# Reading a minibinder interface on ribosomal RNA methyltransferase H

The binder covered a largely helical surface of ribosomal RNA large subunit methyltransferase H from Alphaproteobacteria: a patch of methionine, leucine, isoleucine and tryptophan side chains, bordered by charged residues and loops.

Target sequence: MEIKISAIGRQGRDGINNLFDEYRGRFDAQARNLGWRPLQFEARDIRPANVMKERAWLMSQCEGAGVVIALDERGKDLSSLAFADKLQGHAEKGHGHVQILIGGAEGFGDALRARADLLLSMGRMTWPHEMVRAMLAEQLFRAASILSNHPYHREG

Starting binder, 89 residues: SLSGGTAAERKAELEKLKKRLEKELEKEVEAEAKEKLKKGGPALTEEDLKMKDALVDMFANKNPDKPAEEIKQMALKHLRNYRIWNHSK

The predicted pose of the binder on its target:
């Protein structure tokens, strides 16, 4: 199974992006234990900002995906155990490509929401978009650790 | 101001800011534990401390002309929310 994150917005080189890369690397170590591929990430910064182009690019990222997960504040707020269980279920069903979408400031619109197989919430709070990326990578690492019985989740 | 001085002076000021924020978070953890003696409160995690440093760096880079206290308050706001969210997982 391969997980890809496609995000609207710039990919910076500051400390928050370094934290994202740290969790990405830790995920990749656990993914090897599960027979999963390394985490793929692509950010697209459309200048000038254009909601229609952003949504078109995000929709294009869904081509050939077995499962589409969209980060949406109105989505399901899953525990780490529930999220791990869903990822395991997708892997067991033979879904080769899990696509995760992170929208821009104006979100996904109806077409992308309808395309998503799961709307996932990172809580009801507003986050800086770079922070959302690091939080998602942390949760992906935690899910992979649970599935491989890594002590990370139990320690904190 | 984090925009002033040499690169070494700027780095030193950011490290002081990270230390001040860490102390403020520790006081909040202690206050929560006292208030919730029956429930207990969560200790600062390694993840909390990594996110603390990452948010200070991000807000300082995005806001080079803002006072250090304002950068601290911006980071602290999101750290409180992050700890609530992460603890609920």
């Amino acid at each position: 199974m391969e997980i890809k994150i496609s995000a609207i917005g710039r990919q910076g080189r500051d400390g928050i992006n370094n934290l994202f890369d740290e969790y990405r690397g830790r995920f990749d170590a656990q993914a090897r234990n599960l027979g999963w591929r390394p985490l793929q990430f692509e950010a697209r910064d459309i200048r000038p900002a254009n909601v229609m182009k952003e949504r078109a690019w995000l929709m294009s990222q869904c081509e050939g995906a077995g499962v589409v997960i969209a980060l949406d504040e109105r989505g399901k707020d899953l525990s780490s155990l529930a999220f791990a269980d869903k990822l395991q279920g997708h892997a067991e069903k033979g879904h080769g490509h899990v696509q995760i979408l992170i929208g821009g400031a104006e979100g996904f619109g109806d077409a992308l929401r309808a395309r998503a197989d799961l709307l996932l919430s990172m809580g009801r709070m507003t986050w800086p978009h770079e922070m959302v990326r690091a939080m998602l990578a942390e949760q992906l690492f935690r899910a992979a650790s649970i599935l491989s019985n890594h002590p990370y989740h139990r320690e904190g | 101001s984090l925009s002033g001085g040499t690169a070494a002076e700027r780095k030193a000021e950011l490290e002081k800011l990270k230390k001040r924020l860490e102390k403020e978070l520790e006081k909040e953890v202690e206050a929560e534990a006292k208030e919730k003696l029956k429930k207990g409160g969560p200790a600062l995690t390694e993840e909390d401390l990594k996110m603390k440093d990452a948010l200070v760096d991000m807000f300082a880079n995005k806001n080079p002309d803002k006072p250090a206290e304002e950068i601290k308050q911006m980071a602290l706001k999101h750290l409180r929310n992050y700890r609530i969210w992460n603890h609920s997982k």

The binder met this surface with its second and third helices and its C-terminal tail. All structures, and the effect of each mutation on binding, were computed rather than measured. Each design was built on and compared with the current lead, initially the starting binder.

## 1. E47K and L55N

With E47K and L55N, predicted binding suffered badly. In binder helix 2, E47 had hydrogen-bonded to target Y152 and lain against target E138, while L55 had covered target M131. The variant could not be placed reliably, so its contacts were unknown. Putting a polar amide against methionine may have been costly, but the charge reversal could also have contributed.

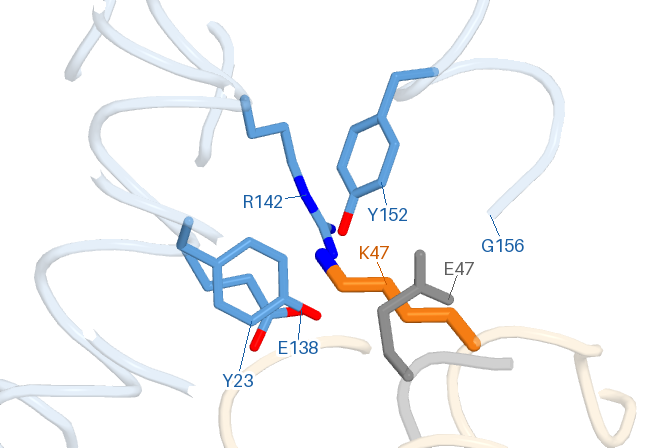
E47K laid onto the earlier pose near target Y23, E138 and Y152, with the old side chain gray, the new one orange and target residues blue. Only one of the repeated predictions is pictured each time, with dashes for its possible hydrogen bonds; the text follows the consensus of the predictions, so the two can differ.

## 2. M51N and A54P

M51N and A54P probably left the binder holding the target far less tightly. Both sat in helix 2, M51 against target L19 and M131, and A54 against target I16 and L19. No trustworthy binding arrangement emerged. Asparagine offers little nonpolar surface and proline disrupts helical hydrogen bonding, so either could have been responsible.

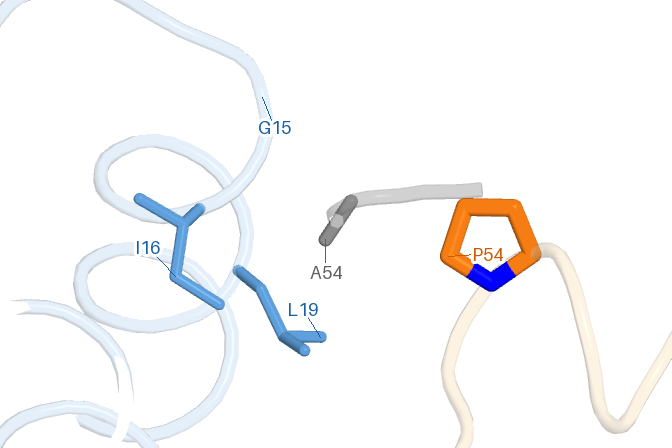
A54P laid onto the earlier pose beside target G15, I16 and L19.

## 3. E47N

The E47N variant was predicted to outperform the starting binder and became the current lead. The glutamate had bonded to target Y152 but also pressed against target E138, another acid. Asparagine hydrogen-bonded to target Y23 and E138. Replacing a likely repulsion with a neutral hydrogen-bond donor plausibly explained the gain.

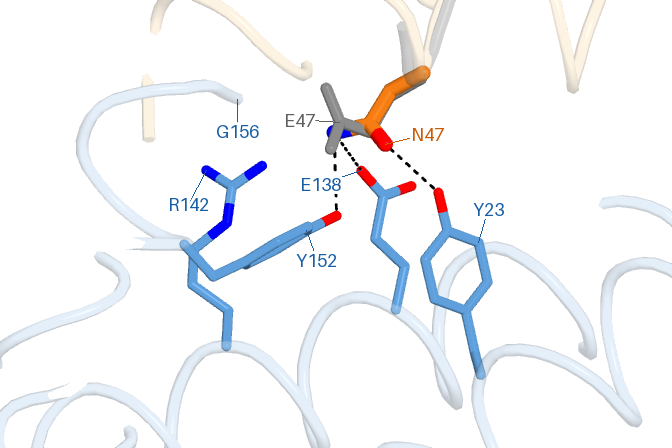
E47N with target Y23, E138, R142 and Y152.

## 4. M51Y and N81M

With M51Y and N81M, predicted binding was essentially unaffected, and the lead stayed. Tyrosine kept target L19, gave up M131 and reached I16, A134 and M135, hydrogen-bonding to the last two backbones and to E138. In binder helix 3, M81 lay on target M125 and W127, as the asparagine had. The extra contacts brought no net benefit.

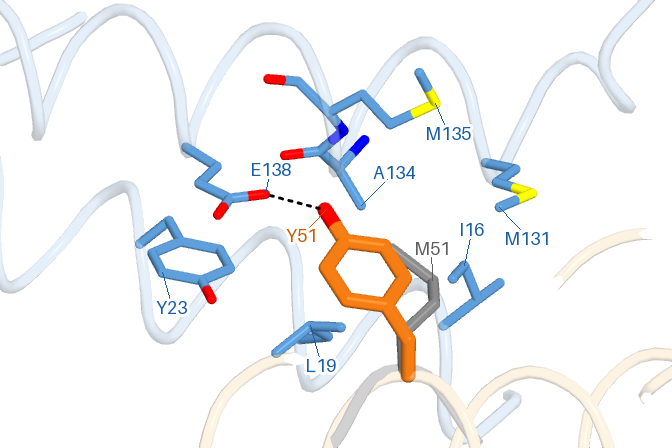
M51Y with target I16, L19, A134, M135 and E138.

## 5. K89N

K89N probably left the binder gripping less tightly. The binder's terminal lysine had formed a salt bridge with target D77, hydrogen-bonded to the backbone of target L78 and rested on target Q139. Asparagine only grazed that region, apparently too short and lacking the charge to tether the tail.

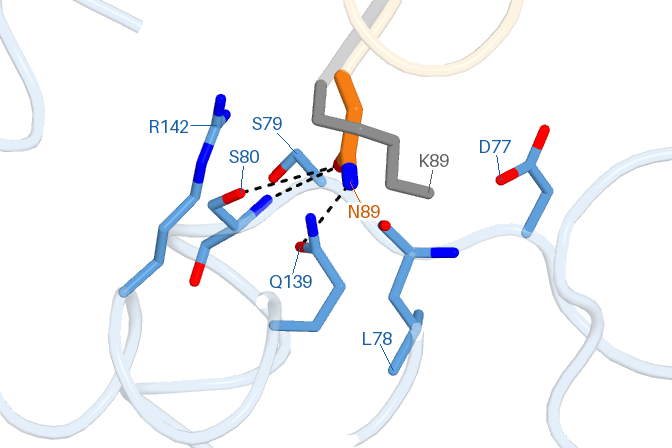
K89N with target D77, L78, S80 and Q139.

## 6. M58I

The M58I variant performed worse than the current lead in the prediction. In helix 2, isoleucine retained methionine's contacts with target I16, P128 and E130 and added M131. Other contacts shifted, with binder D57 leaving target G15 and binder W85 leaving target W127. A branched side chain may have seated the helix less well than flexible methionine.

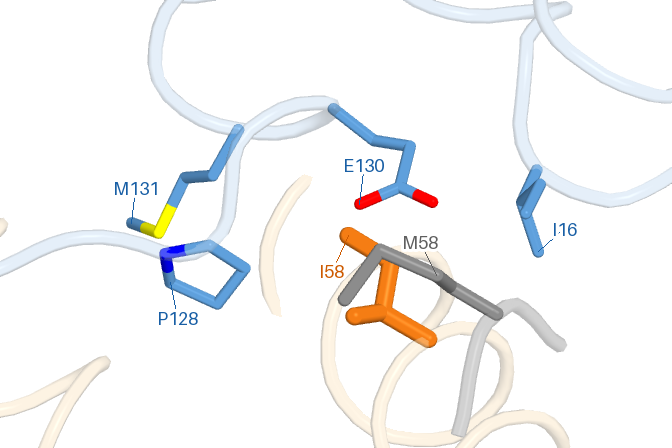
M58I with target I16, P128, E130 and M131.

## 7. N81K and K89R

With N81K and K89R, modelled binding held steady, and neither was kept. K81 stayed on target M125 and W127 and added a hydrogen bond to the target's T126 backbone. R89 preserved the salt bridge to target D77 and the bond to its neighbor L78, suggesting that either long, positive side chain could serve the tail.

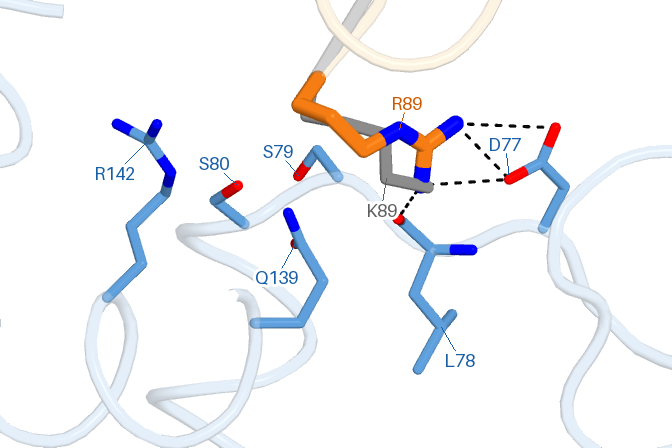
K89R with target D77, L78, S80 and Q139.

## 8. A54T and N81E

A54T and N81E probably weakened binding greatly. The model found no dependable placement for this variant. Threonine may have crowded the spot where alanine met target I16 and L19, while glutamate brought negative charge to a position facing target M125 and W127. Their effects could not be separated.

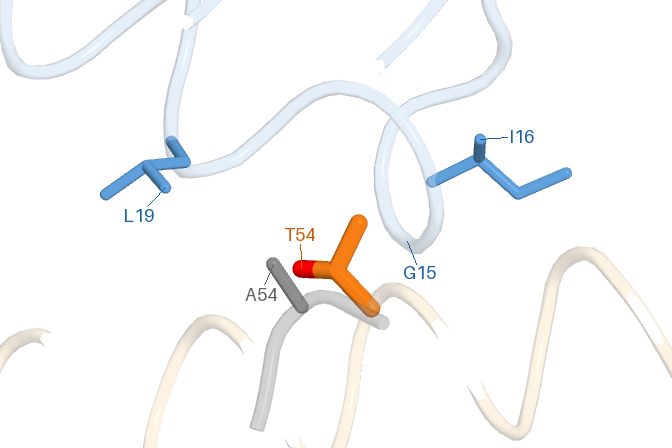
A54T beside target G15, I16 and L19.

## 9. A54V and N81D

The A54V and N81D variant was predicted to perform far worse than the current lead. Valine touched target L19 but lost I16, and binder D57 and M58 lost target G15 and I16, respectively. D81 kept the asparagine's partners. This looked like extra bulk at 54 pushing helix 2 away, although the acid at 81 remained a possible cause.

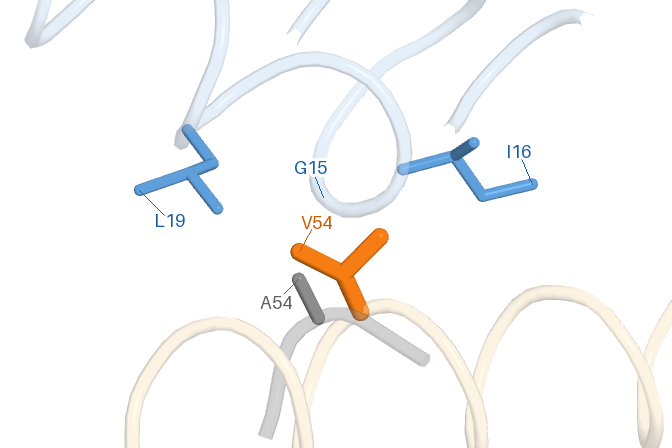
A54V beside target G15, I16 and L19.

## 10. N61L and W85Y

With N61L and W85Y, predicted binding fell sharply. In helix 2, leucine touched target D14 just as asparagine had. In helix 3, tyrosine kept target M122, W127 and M135 but lost tryptophan's contact with Q139 and its hydrogen bond to the M122 backbone. The smaller ring was a plausible culprit, though it was never tested alone.

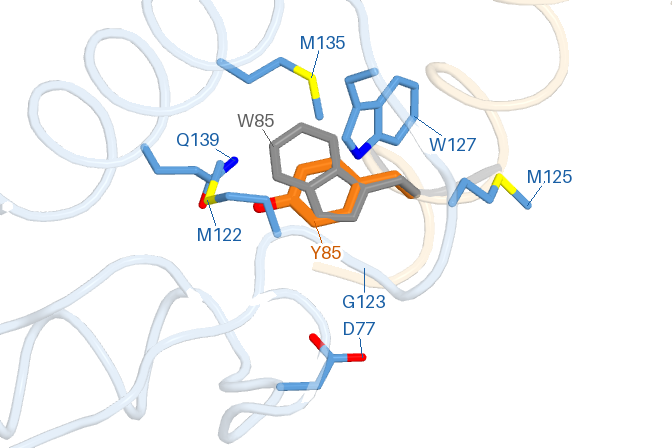
W85Y with target M122, W127, M135 and Q139.

## 11. H78N and N86S

H78N and N86S probably tightened binding, and both entered the current lead. In helix 3, N78 lay against target P128 and M131 as histidine had, and S86 retained the hydrogen bond to target R142. Binder Y82 lost its contact with target W127. These contacts did not explain the gain or show which mutation supplied it.

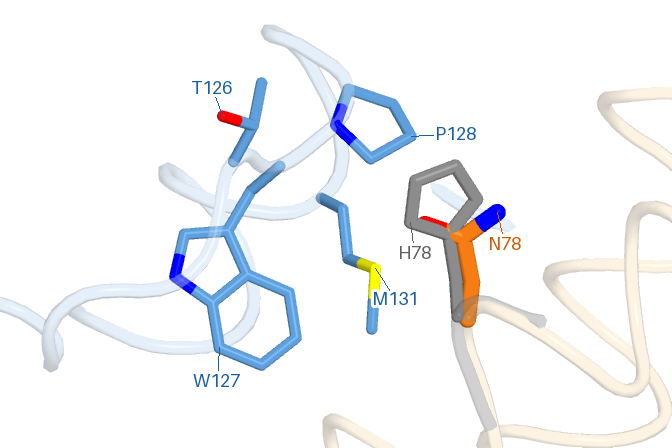
H78N with target W127, P128 and M131.

## 12. L55F

The L55F variant fell far below the current lead in predicted binding. Phenylalanine still met target M131, but binder A54, D57 and N78 lost target L19, G15 and P128, respectively. Despite new contacts from binder Y82 and W85, the ring seemed too bulky for the helices to settle properly.

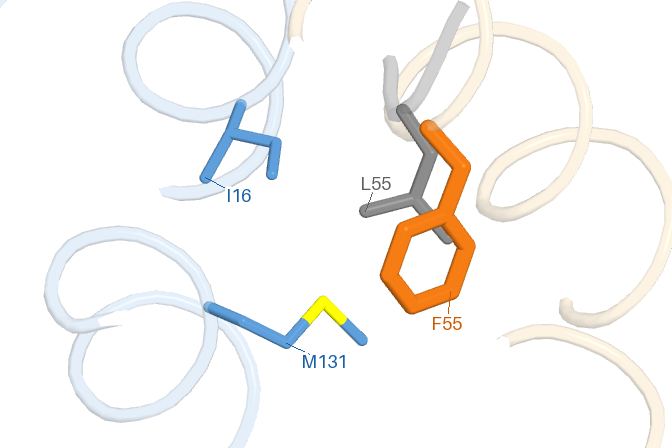
L55F with target I16 and M131.

## 13. M51H

With M51H, predicted binding suffered. Histidine kept target L19 and hydrogen-bonded to target E138, but gave up M131. Tyrosine had also lost M131, yet reached other nonpolar residues. Histidine found no such replacements, so its new bond probably could not repay the lost hydrophobic contact.

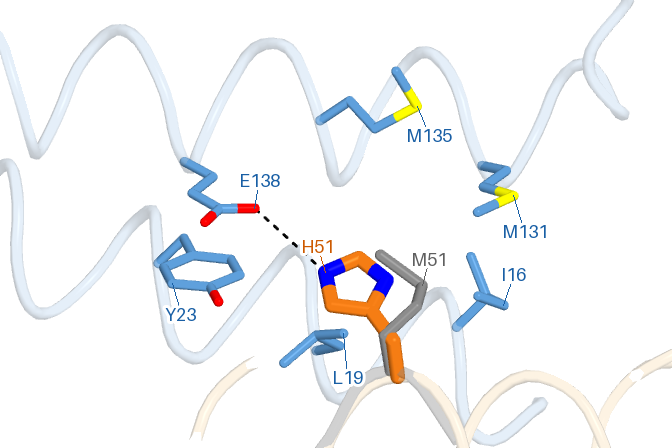
M51H with target L19, M131 and E138.

## 14. N81S and Y82I

N81S and Y82I probably loosened binding a great deal. Serine still touched target M125 and W127. Isoleucine kept target M131 and M135 and added W127, but could not replace the tyrosine's hydrogen bond to E138. Binder N47 lost its bond to that glutamate too. Removing the ring and its hydroxyl may have mattered most, but serine could have contributed.

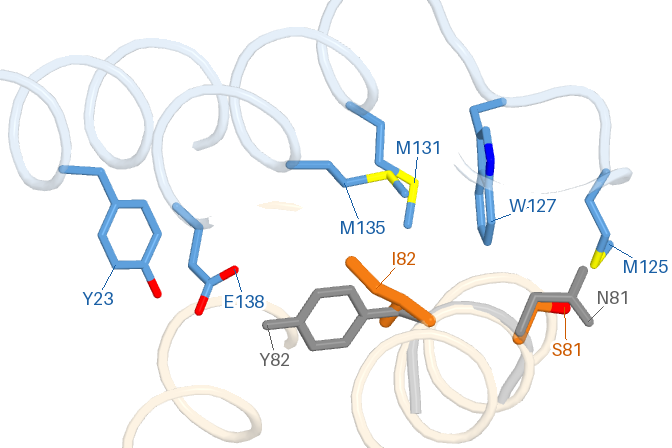
Y82I and N81S with target M125, W127, M131, M135 and E138.

## 15. N47I and N81Y

The N47I and N81Y variant was predicted to perform on par with the current lead, which stayed. Isoleucine traded hydrogen bonds to target Y23, E138 and Y152 for close contact with L19, Y23 and E138. Y81 remained on target M125 and W127. Binder Y82 lost its bond to target E138, while binder E46 gained a salt bridge to target R26. Gains and losses may have balanced.

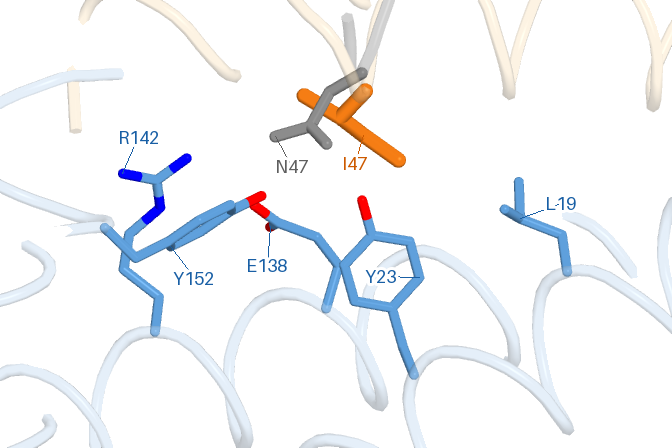
N47I with target L19, Y23, E138 and Y152.

## 16. N78T and S86V

With N78T and S86V, predicted binding was about unchanged, and neither was carried forward. Threonine kept target P128 and M131. Valine gave up serine's hydrogen bond to target R142 and scarcely reached the surface, while binder N47 and Y82 both lost their bonds to target E138. Those bonds appeared dispensable here.

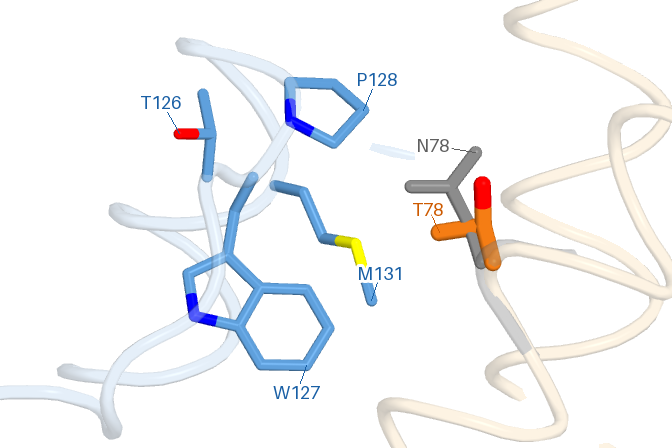
N78T with target W127, P128 and M131.

## 17. L55I and N61T

L55I and N61T probably left the binder holding more tightly, and both joined the current lead. I55 kept leucine's contact with target M131. N61 had only brushed target D14, and T61 made no lasting contact. Binder D57 gained a hydrogen bond to the target's G15 backbone despite nearing the acidic D14, while binder M51 and Y82 left target M131. Helix 2 may have reseated favorably, but neither mutation could be credited alone.

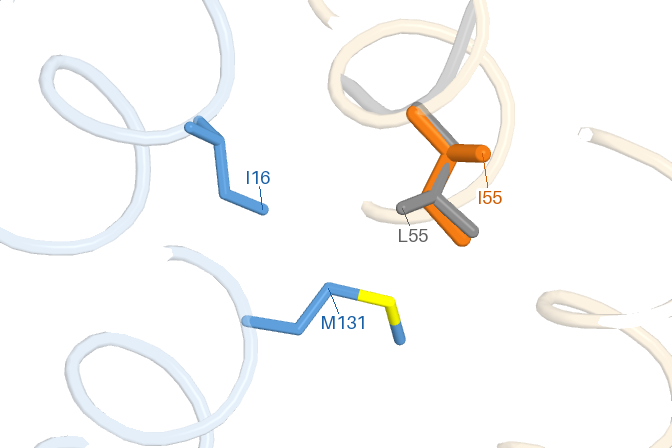
L55I with target I16 and M131.

## What the predictions favored

That last design was the best overall. It carried E47N, L55I, N61T, H78N and N86S, and was predicted, with a confidently modelled interface, to bind far better than the start.

Final binder: SLSGGTAAERKAELEKLKKRLEKELEKEVEAEAKEKLKKGGPALTENDLKMKDAIVDMFATKNPDKPAEEIKQMALKNLRNYRIWSHSK

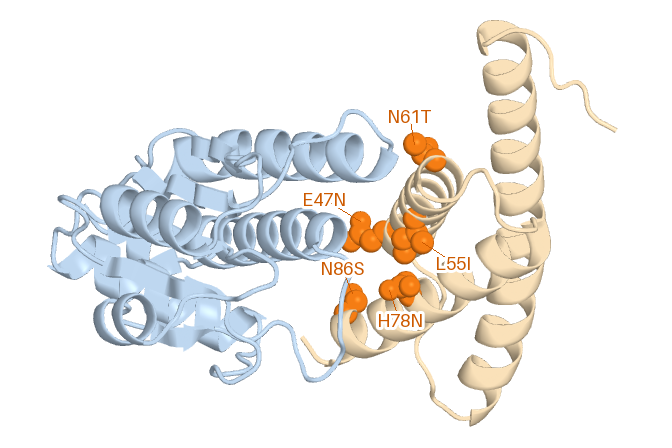
The final complex, with the target pale blue, the binder pale orange and side chains changed from the start as orange spheres.

The predictions favored closely fitted nonpolar side chains on binder helix 2, facing target I16, L19, P128 and M131: methionine or perhaps tyrosine at 51, alanine at 54, leucine or isoleucine at 55, and methionine at 58. On helix 3, they favored keeping the aromatic Y82 and W85 against target W127 and M135, though changes at 54, 82 and 85 were only tested alongside others.

Around that core, they favored a neutral residue at binder 47 near target E138, and lysine or arginine at 89 for target D77. Binder K50 and K62 formed salt bridges to target E22 and E130 but were never varied. Binder positions 78 and 86 tolerated small neutral residues, and 81 accepted methionine, lysine or tyrosine, while acids there appeared only in much weaker designs.

The changes to avoid, by these predictions, were larger residues or proline at 54, phenylalanine at 55, histidine at 51, isoleucine at 58 and a short, neutral residue at 89. Fit appeared to matter more than added hydrogen bonds.